Substitutions in an antibody Fv against a DUF6883 domain protein

The target is a DUF6883 domain-containing protein from Cytophagales, possibly just one domain of it. The binder is an antibody Fv, numbered sequentially along each chain.

Target sequence: MPGRENAIVEDSKIAGYLLNLQHPDGRSKAGFFLRAGFGLGQAEEFRELLLRQAMWHQVSKTEQTKFGTKYIIDGIVETPHHFSFNLRTVWMLGADSEQPKLVTAYPLTP

Starting design: VH: EVKLLESGPGLVAPSESLSITCTISGFSLTDASISWIRQPPGKGLEWLGVIGPDGKTSFNSLFKSRLSITRDNSKSQVFLEMDSLQTDDTAMYYCAKEGFAFKFHYWGQGTSVTVSS VL: EIVMTQSPKFMSTSIGDRVNITCKATQNVGKFLTWYQQKPGQSPQALIFLSTKRQTGVPARFTGSGSGTDFTLTINNVKSEDLADYFCLQGPGRLMTFGSGTKLEIK

Computed backbone of the complex, before any changes:
């Protein structure tokens, strides 16, 4: 993924969506991440998880859009409890941007 | 319990190659990133490189041309190879596992390498 | 490449004093900074991660502060067991950089 070392995870994606048990579309993701050790008190650890996953793993799929390029990255990540799971992250790189932004993340079933 | 142990040759002649083995226990190499770090006598720490859970590697640019990091998952071993050693490569060599949110939570005890005629 | 400049290189202090050790990054690294203690003859051990969070078992007299480019490790009420080298480390990814190190001695 171009610009992966400069990738951004916005605070609204963490506290407002992926770790928000009250979000209509995100609450099941938030439930999983809470059981994996990520509550709101671990938001910075969760940000590091997402950034490390994107640094370590190859792009699994690329989708062109009218707003730029969407990158899908699948890869194994470690948790605080010494187990791992397969995580999908989805990133958007705007046509004139050097910084991919996180769109979403969720676990992949075995 | 997580453990790492380095094993190396101790003494190496100038211009020769170094090979160090890191033996791990308490986790699977397919779940972890293992880095190599060295410390010259009386000096600071130098990160050399890493092998990730998928077996991919990344190296410090100063050492990239002389380093190889490989592993054998069935033996729970990670290998550091370094070519063309000189006397300033004399150091304590460590392997370390990244913990969650910590870069290097678990360290081996280190193995001393002296490069001398 | 990110360079970590650590200061002071050497510090001599007395039991009960407060000590500040700083690291400065050449680029913004957010909060992705870890502090290590290395006692004589030992491997480094993590003290503080994510700039401010103490590792389990680390005494409360060790505190970390800062974000972005400027980071400080503070040791309050220095004890004789704090004789060590101290290092910072940055790196959210596959390329990592240690600070130059600080040797702390007790008078």
């Amino acid at each position: 993924m171009p610009g992966r070392e400069n990738a951004i995870v916005e605070d609204s994606k963490i506290a407002g969506y992926l770790l928000n048990l009250q979000h209509p579309d995100g609450r099941s993701k938030a439930g999983f991440f809470l059981r994996a050790g990520f509550g709101l008190g671990q938001a910075e650890e969760f940000r590091e998880l997402l950034l490390r996953q994107a640094m370590w793993h190859q792009v699994s799929k690329t989708e062109q859009t009218k707003f730029g390029t969407k990158y899908i990255i699948d890869g194994i990540v470690e948790t605080p409890h010494h187990f791992s799971f397969n995580l999908r992250t989805v990133w958007m790189l705007g046509a004139d941007s050097e910084q991919p932004k996180l769109v979403t993340a969720y676990p992949l079933t075995p | 319990e997580v453990k790492l142990l380095e094993s190396g040759p101790g003494l190496v002649a100038p211009s020769e190659s170094l090979s160090i083995t890191c033996t791990i226990s308490g986790f699977s190499l397919t779940d972890a990133s293992i880095s190599w770090i060295r410390q010259p006598p009386g000096k600071g720490l130098e990160w050399l490189g890493v092998i990730g859970p998928d077996g991919k590697t990344s190296f410090n640019s100063l050492f990239k041309s002389r380093l190889s990091i490989t592993r054998d998952n069935s033996k729970s071993q990670v290998f550091l190879e370094m070519d063309s050693l000189q006397t300033d490569d004399t150091a304590m060599y460590y392997c370390a596992k990244e913990g969650f949110a910590f870069k290097f939570h678990y360290w081996g005890q280190g193995t001393s390498v002296t490069v001398s005629s | 490449e990110i360079v970590m400049t650590q200061s002071p290189k050497f510090m001599s202090t007395s039991i009960g004093d407060r000590v500040n050790i700083t690291c400065k990054a050449t680029q913004n690294v957010g909060k992705f900074l870890t502090w290590y203690q290395q006692k004589p003859g030992q491997s480094p051990q993590a003290l503080i991660f994510l700039s401010t969070k103490r590792q389990t078992g680390v005494p409360a007299r060790f505190t970390g502060s800062g974000s972005g480019t400027d980071f400080t490790l503070t040791i309050n009420n220095v004890k004789s067991e704090d004789l060590a080298d101290y290092f910072c480390l940055q790196g959210p990814g596959r390329l990592m950089t240690f600070g130059s190190g600080t040797k702390l001695e007790i008078k």

Every structure and binding outcome here comes from computation rather than experiment. Modelling cannot say with confidence how the starting design sits on the target. Each variant is built on the best design so far and compared with it.

Variant 1. Light F32W enlarges an aromatic side chain in CDR-L1, and light G93L adds bulk in CDR-L3. Neither original residue has known contacts. The predicted consequence of the pair is weakened binding. The variant has no reliable placement either, so contacts cannot explain the result, and the starting design stays.

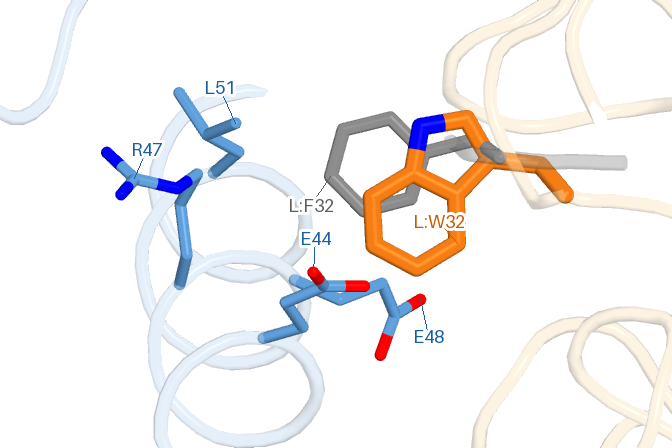
Light F32W with target E44, R47, E48 and L51; close-ups show old side chains in gray, new ones in orange and target residues in blue. Throughout, dashed lines are the polar contacts of just the one model drawn; some don't hold up in repeat predictions, and the text doesn't count them.

Variant 2. Heavy K56R exchanges one positive side chain for another in CDR-H2, where the lysine's contacts are likewise unknown. Against the target, it makes for a better predicted binder. The Fv now takes a definite position, with heavy R56 hydrogen bonding to the backbone of target M55, despite the nearby positive charge of target R4. Arginine's broad, donor-rich tip may secure that bond more readily than lysine can. The substitution is carried forward.

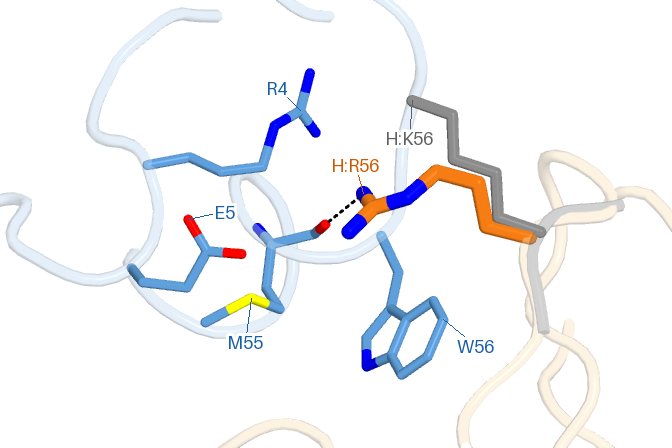
Heavy K56R with target R4, E5, M55 and W56, the old binder laid onto the new pose.

Variant 3. Heavy V50I alters a CDR-H2 residue resting against target W56. In CDR-H3, heavy E98W replaces a salt bridge partner of target R52, and heavy F102E replaces a ring lying against target E48 and R52. Once these are introduced, the modelled interaction weakens sharply. The placement becomes uncertain again. Losing the salt bridge and bringing an acid near target E48 could both hurt, but the effects cannot be separated. All three are dropped.

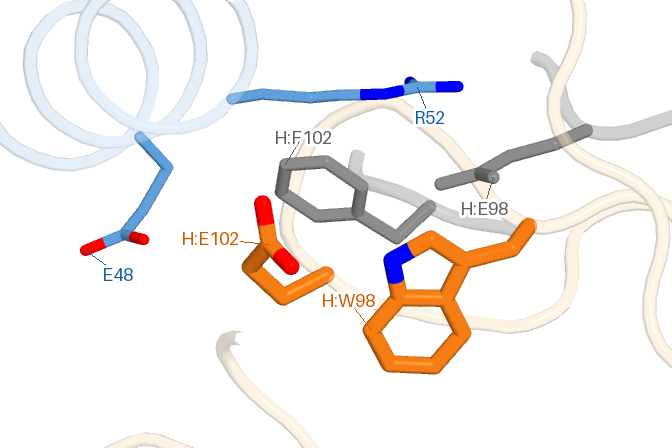
Heavy F102E and E98W with target E48 and R52.

Variant 4. Heavy F102K puts a positive charge in place of the ring beside target E48 and R52, while light M96N changes a CDR-L3 residue that grazes target R52. The consequence is weaker predicted binding. The lysine only brushes target R52, and the asparagine keeps no lasting contact. The Fv shifts, separating heavy D31 from target I76 and heavy P53 from target W56, and breaking the backbone bond made by heavy R56. Repulsion between the lysine and target R52 may contribute. Neither change is kept.

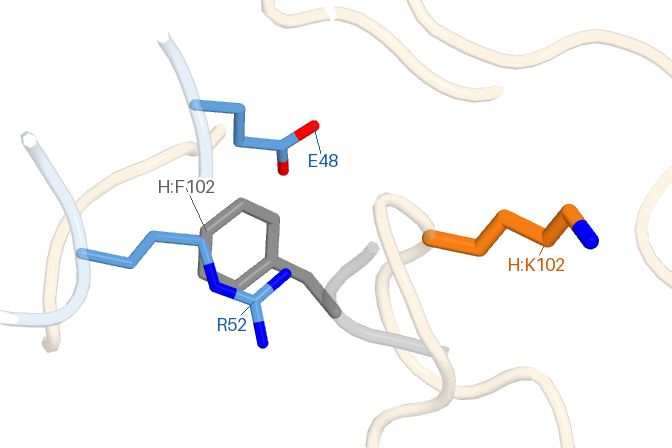
Heavy F102K with target E48 and R52.

Variant 5. Heavy G52F and P53T change neighbors in CDR-H2. The glycine lightly meets target W56, and the proline sits against target W56 and H57. Against the target, the pair makes for a much worse binder in the model. No dependable pose remains. Glycine and proline both shape loops, so replacing them plausibly distorts this one or crowds the target's tryptophan. Both original residues stay.

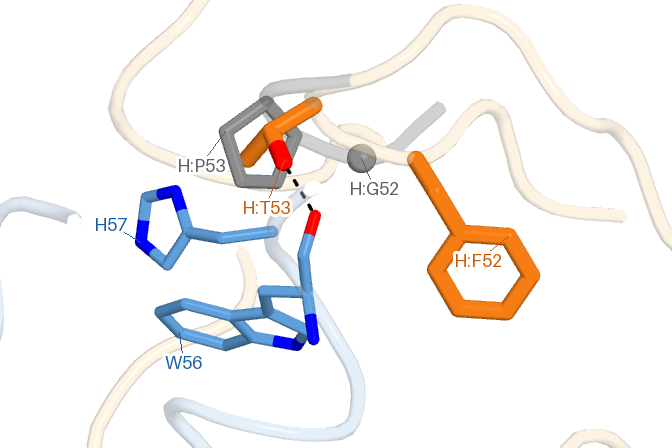
Heavy P53T and G52F with target W56 and H57.

Variant 6. Heavy A101N places a larger, polar side chain at a CDR-H3 position with no consistent target contact. Once it is introduced, the predicted interaction weakens. The Fv can no longer be placed reliably. No lost alanine contact explains this, though the loop may need a small residue here. The alanine stays.

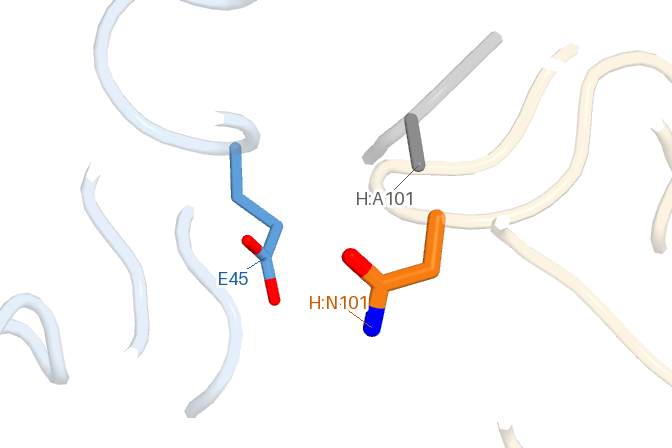
Heavy A101N with target E45.

Variant 7. Heavy T30L changes a CDR-H1 residue just within reach of target H57. Light G93T replaces a glycine whose backbone hydrogen bonds to target R52. The expected consequence is strengthened binding. Both new residues only skim those same partners, but heavy D54 now lies against target H57 and heavy R56 against target R4. The benefit may come from a closer seating of CDR-H2, and neither substitution can be credited alone. Both are carried forward.

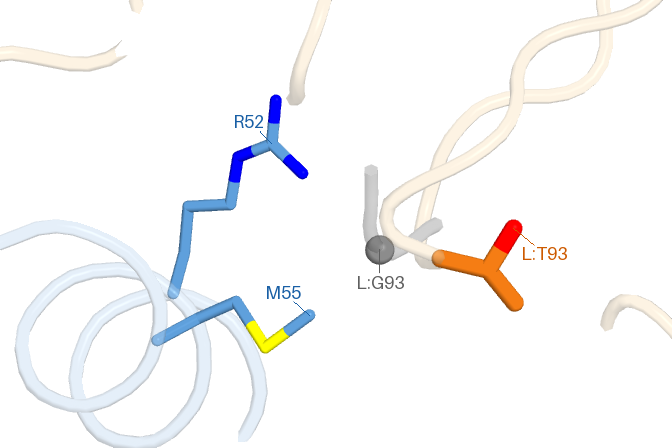
Light G93T with target R52 and M55.

Variant 8. Light G30M adds a long side chain in CDR-L1, where the glycine grazes target E44. Against the target, this makes for a far worse predicted binder. The model no longer settles on a pose. Methionine may be hard to accommodate as this particular design sits, though no contacts are available to show it. The glycine stays.

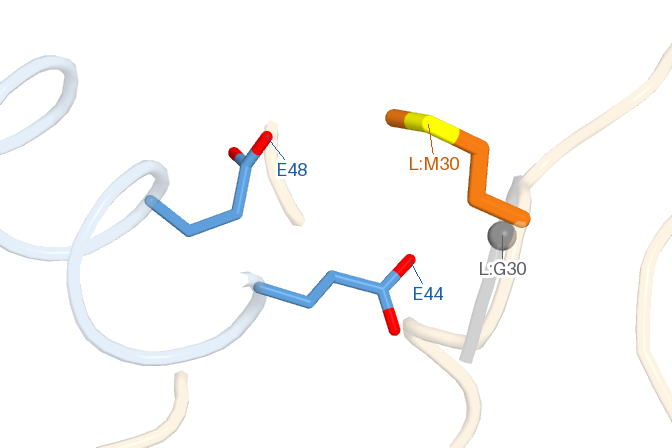
Light G30M with target E44 and E48, the variant laid onto the earlier design's pose.

Variant 9. Heavy F102G removes the ring that lies against target E48 and R52. Once it is introduced, the computed interaction strengthens. The glycine makes no lasting contact, but heavy F100 trades target F38 and E78 for L49, heavy H105 reaches target H82, and light F32 meets target E45. Light R94 loses a salt bridge to target E5. Less bulk and a freer backbone probably let CDR-H3 settle better against the target's helix, which the longer glutamate and lysine tried earlier might not allow. The glycine is carried forward.

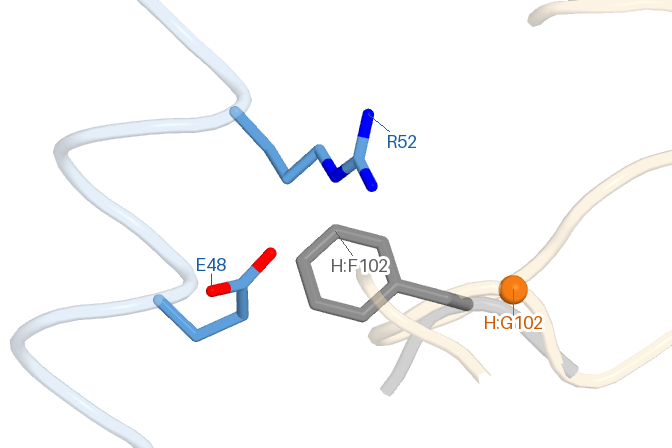
Heavy F102G with target E48 and R52.

Variant 10. Heavy D54H replaces a CDR-H2 aspartate that forms a salt bridge with target R4, shares a backbone-to-backbone hydrogen bond with target W56, and rests against target W56, H57 and Q58. The modelled consequence is weakened binding. Histidine hydrogen bonds to target H57 and stays against H57 and Q58, but loses the links to target R4 and W56. Its ring may keep the two backbones from pairing. The aspartate stays.

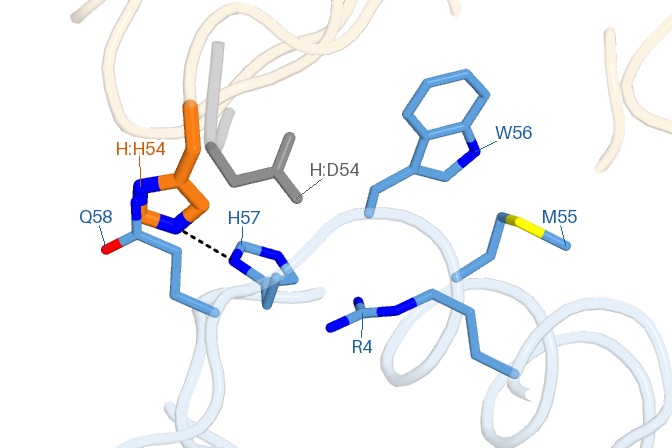
Heavy D54H with target R4, M55, W56, H57 and Q58.

Variant 11. Heavy A101N is tried in the current design, where the alanine brushes target E48. Against the target, it makes for a much worse predicted binder. The asparagine finds no stable partner, and the Fv moves. Heavy F100 regains target F38 and light K53 forms a salt bridge with target E45, but heavy D54 loses its links to target R4, W56 and Q58. As in variant 6, the larger side chain seems to disturb the overall fit, and it is dropped.

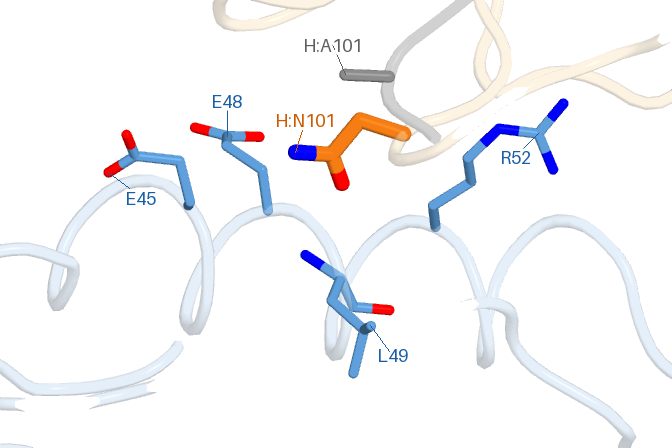
Heavy A101N with target E45, E48, L49 and R52.

Variant 12. Light G30M is also revisited, with the glycine still at the edge of target E44. Once it is introduced, the predicted interaction persists essentially unaltered. Methionine holds no contact of its own. Light K31 gains a salt bridge to target E44, while light F32 leaves that residue and heavy D54 loses its bridge to target R4. Only heavy F102G distinguishes this from variant 8, so the resulting fit apparently tolerates methionine better. With no gain, it is not kept.

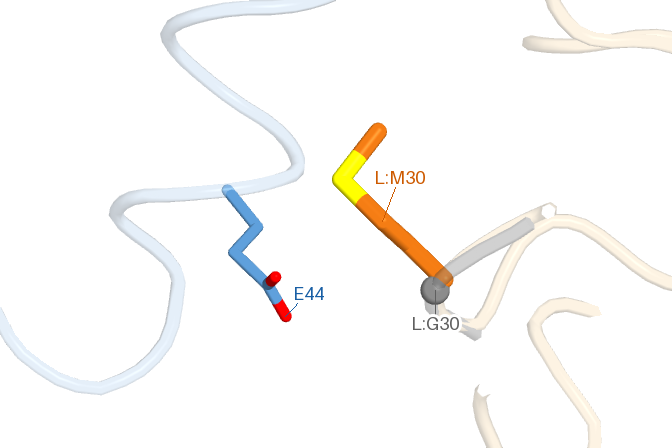
Light G30M with target E44.

Variant 13. Light K31H replaces a CDR-L1 lysine that lies along target E44 and E45 and forms a salt bridge with the latter. The expected consequence is roughly preserved binding. Histidine touches both glutamates and hydrogen bonds to target E45, although light F32 loses target E45 and light L50 loses target P80. A polar donor seems able to stand in for the full charge here. The lysine stays.

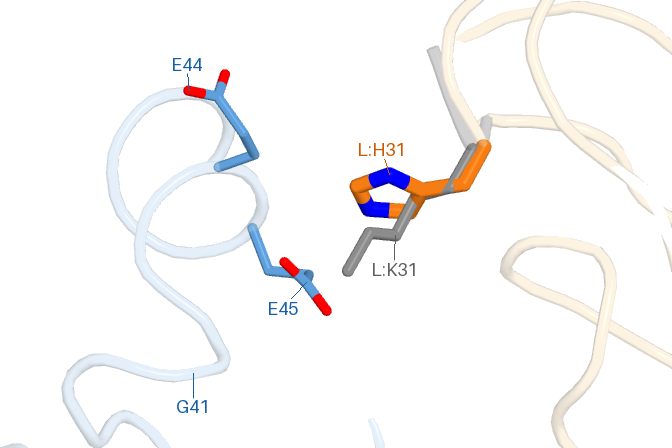
Light K31H with target G41, E44 and E45.

Variant 14. Heavy F100W enlarges the CDR-H3 ring nestled among target E45, L49, T79 and P80. Light F49E puts an acid in place of a framework ring against target P80 and H81, and light T93V changes a residue whose backbone now bonds to target R52. Against the target, the three make for a far worse binder in the model. Tryptophan gains target F38 and E78 but loses L49. Valine meets target L51 and M55, its backbone bonding to target E48 instead. The glutamate scarcely reaches target P80, and light L50 parts from it. Poorer nonpolar cover of that proline is one possible cause. None is kept.

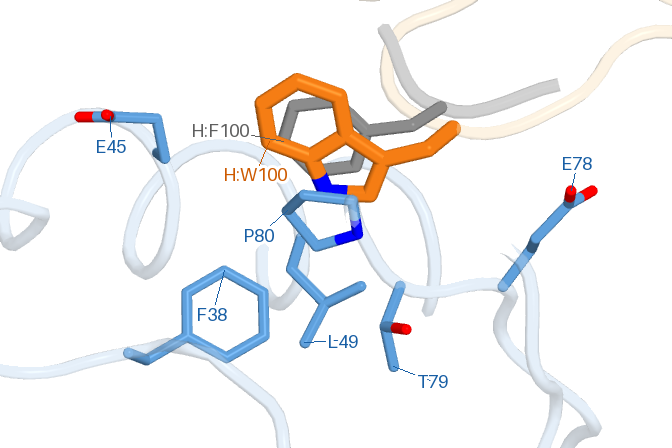
Heavy F100W with target F38, E45, L49, E78, T79 and P80.

Variant 15. Heavy S58T and light R94T change residues in faint contact with target W56 and E5, respectively. Light L50A shortens a CDR-L2 side chain resting on target E45 and P80. Once these are introduced, the predicted interaction weakens. Heavy T58 still grazes target W56, light T94 has no stable partner, and light A50 only brushes target E45. Heavy F100 gains target F38 and light P92 gains target R52, but light K31 loses target E44 and E45. A looser light chain grip on this acidic patch may explain the result. All are dropped.

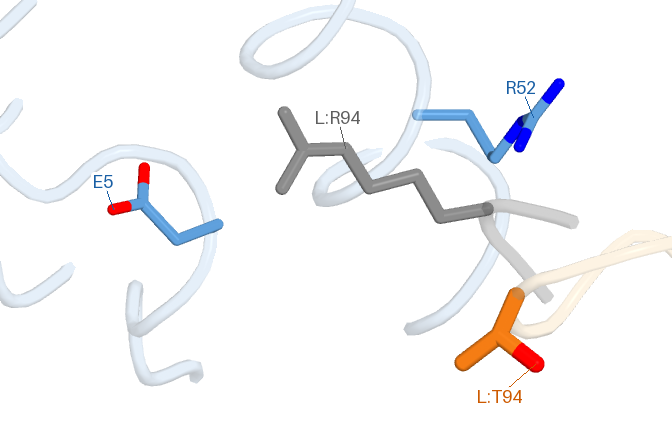
Light R94T with target E5 and R52.

Variant 16. Heavy E98L makes a CDR-H3 acid nonpolar; the glutamate once paired with target R52 but now has no persistent contact. The computed consequence is greatly weakened binding. The pose becomes uncertain, as in variant 3, which had tryptophan here. An acid may be needed to offset the target's arginine or support the loop, even without a stable salt bridge. The glutamate stays.

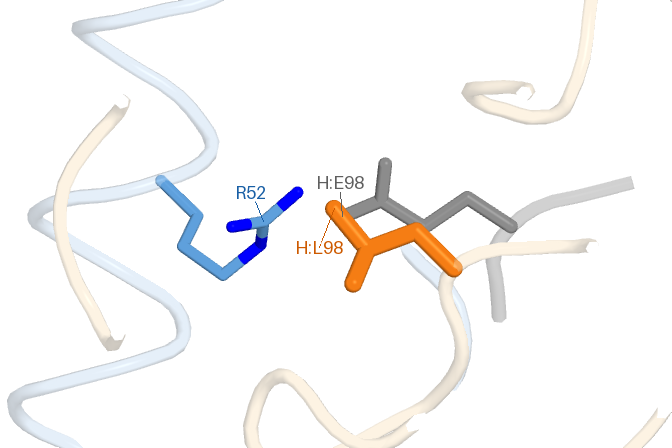
Heavy E98L with target R52.

Variant 17. Heavy D54A trims the aspartate that engages target R4, W56, H57 and Q58. Heavy E98D shortens the unpaired acid, and heavy H105T changes a CDR-H3 residue against target H82. Against the target, these make for a better predicted binder. Alanine gives up the bridge to target R4 but, unlike histidine, keeps the backbone bond with target W56. Heavy D98 forms a salt bridge with target R52, and heavy T105 still meets target H82. Heavy R56 and light R94 both gain bridges to target E5, while light T93 loses its backbone bond to target R52. The new charge pairs plausibly outweigh the losses, though no substitution is tested alone. All three are carried forward.

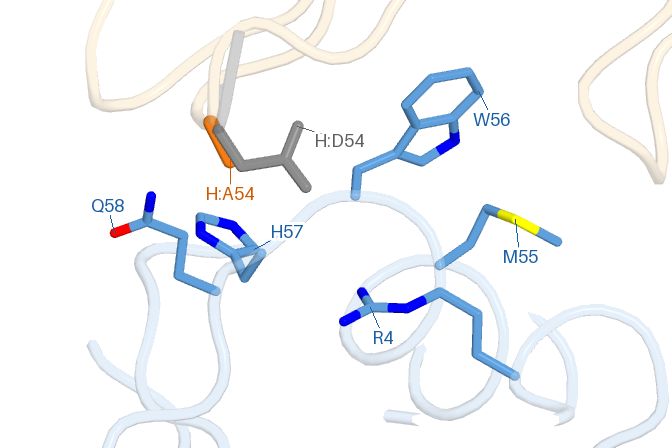
Heavy D54A with target R4, M55, W56, H57 and Q58.

The best design overall is variant 17, combining heavy T30L, D54A, K56R, E98D, F102G and H105T with light G93T. It is predicted to bind far better than the start, with moderate confidence in its interface.

Final design: VH: EVKLLESGPGLVAPSESLSITCTISGFSLLDASISWIRQPPGKGLEWLGVIGPAGRTSFNSLFKSRLSITRDNSKSQVFLEMDSLQTDDTAMYYCAKDGFAGKFTYWGQGTSVTVSS VL: EIVMTQSPKFMSTSIGDRVNITCKATQNVGKFLTWYQQKPGQSPQALIFLSTKRQTGVPARFTGSGSGTDFTLTINNVKSEDLADYFCLQGPTRLMTFGSGTKLEIK

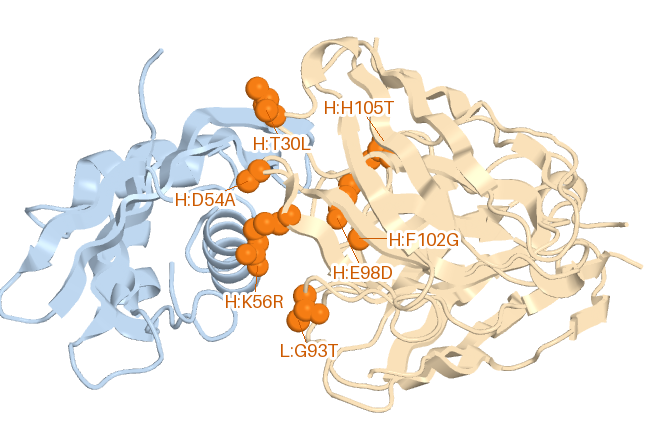
The whole final complex, with the target in pale blue, the binder in pale orange and side chains that differ from the start as orange spheres.

Around target M55 to Q58, the predictions favor a compact CDR-H2. Heavy V50 and P53 cover target W56, with glycine beside the proline at heavy 52 and a small residue at heavy 54 preserving the backbone pairing. Arginine at heavy 56 bonds to the backbone of target M55 and joins light R94 in pairing with target E5.

Along the target's helix, they favor an acid at heavy 98 for target R52, and lysine or histidine at light 31 beside target E44 and E45. Heavy F100 spans the helix and target T79 and P80, while light F32 lies against the helix's glutamates. Light F49 and L50 give target P80 nonpolar cover. Nearby, heavy K97 pairs with target E78, heavy K103 bonds to the backbone of target P80, and heavy D31 and T105 meet target I76 and H82.

The predictions favor keeping heavy 101 and 102 small, even at the cost of direct contacts. They disfavor a nonpolar residue at heavy 98, histidine at heavy 54 and asparagine at heavy 101, and give no reason to add bulk at light 30. More tentatively, since those changes came in combinations, they discourage replacing heavy G52 and P53 or stripping the nonpolar side chains around target P80.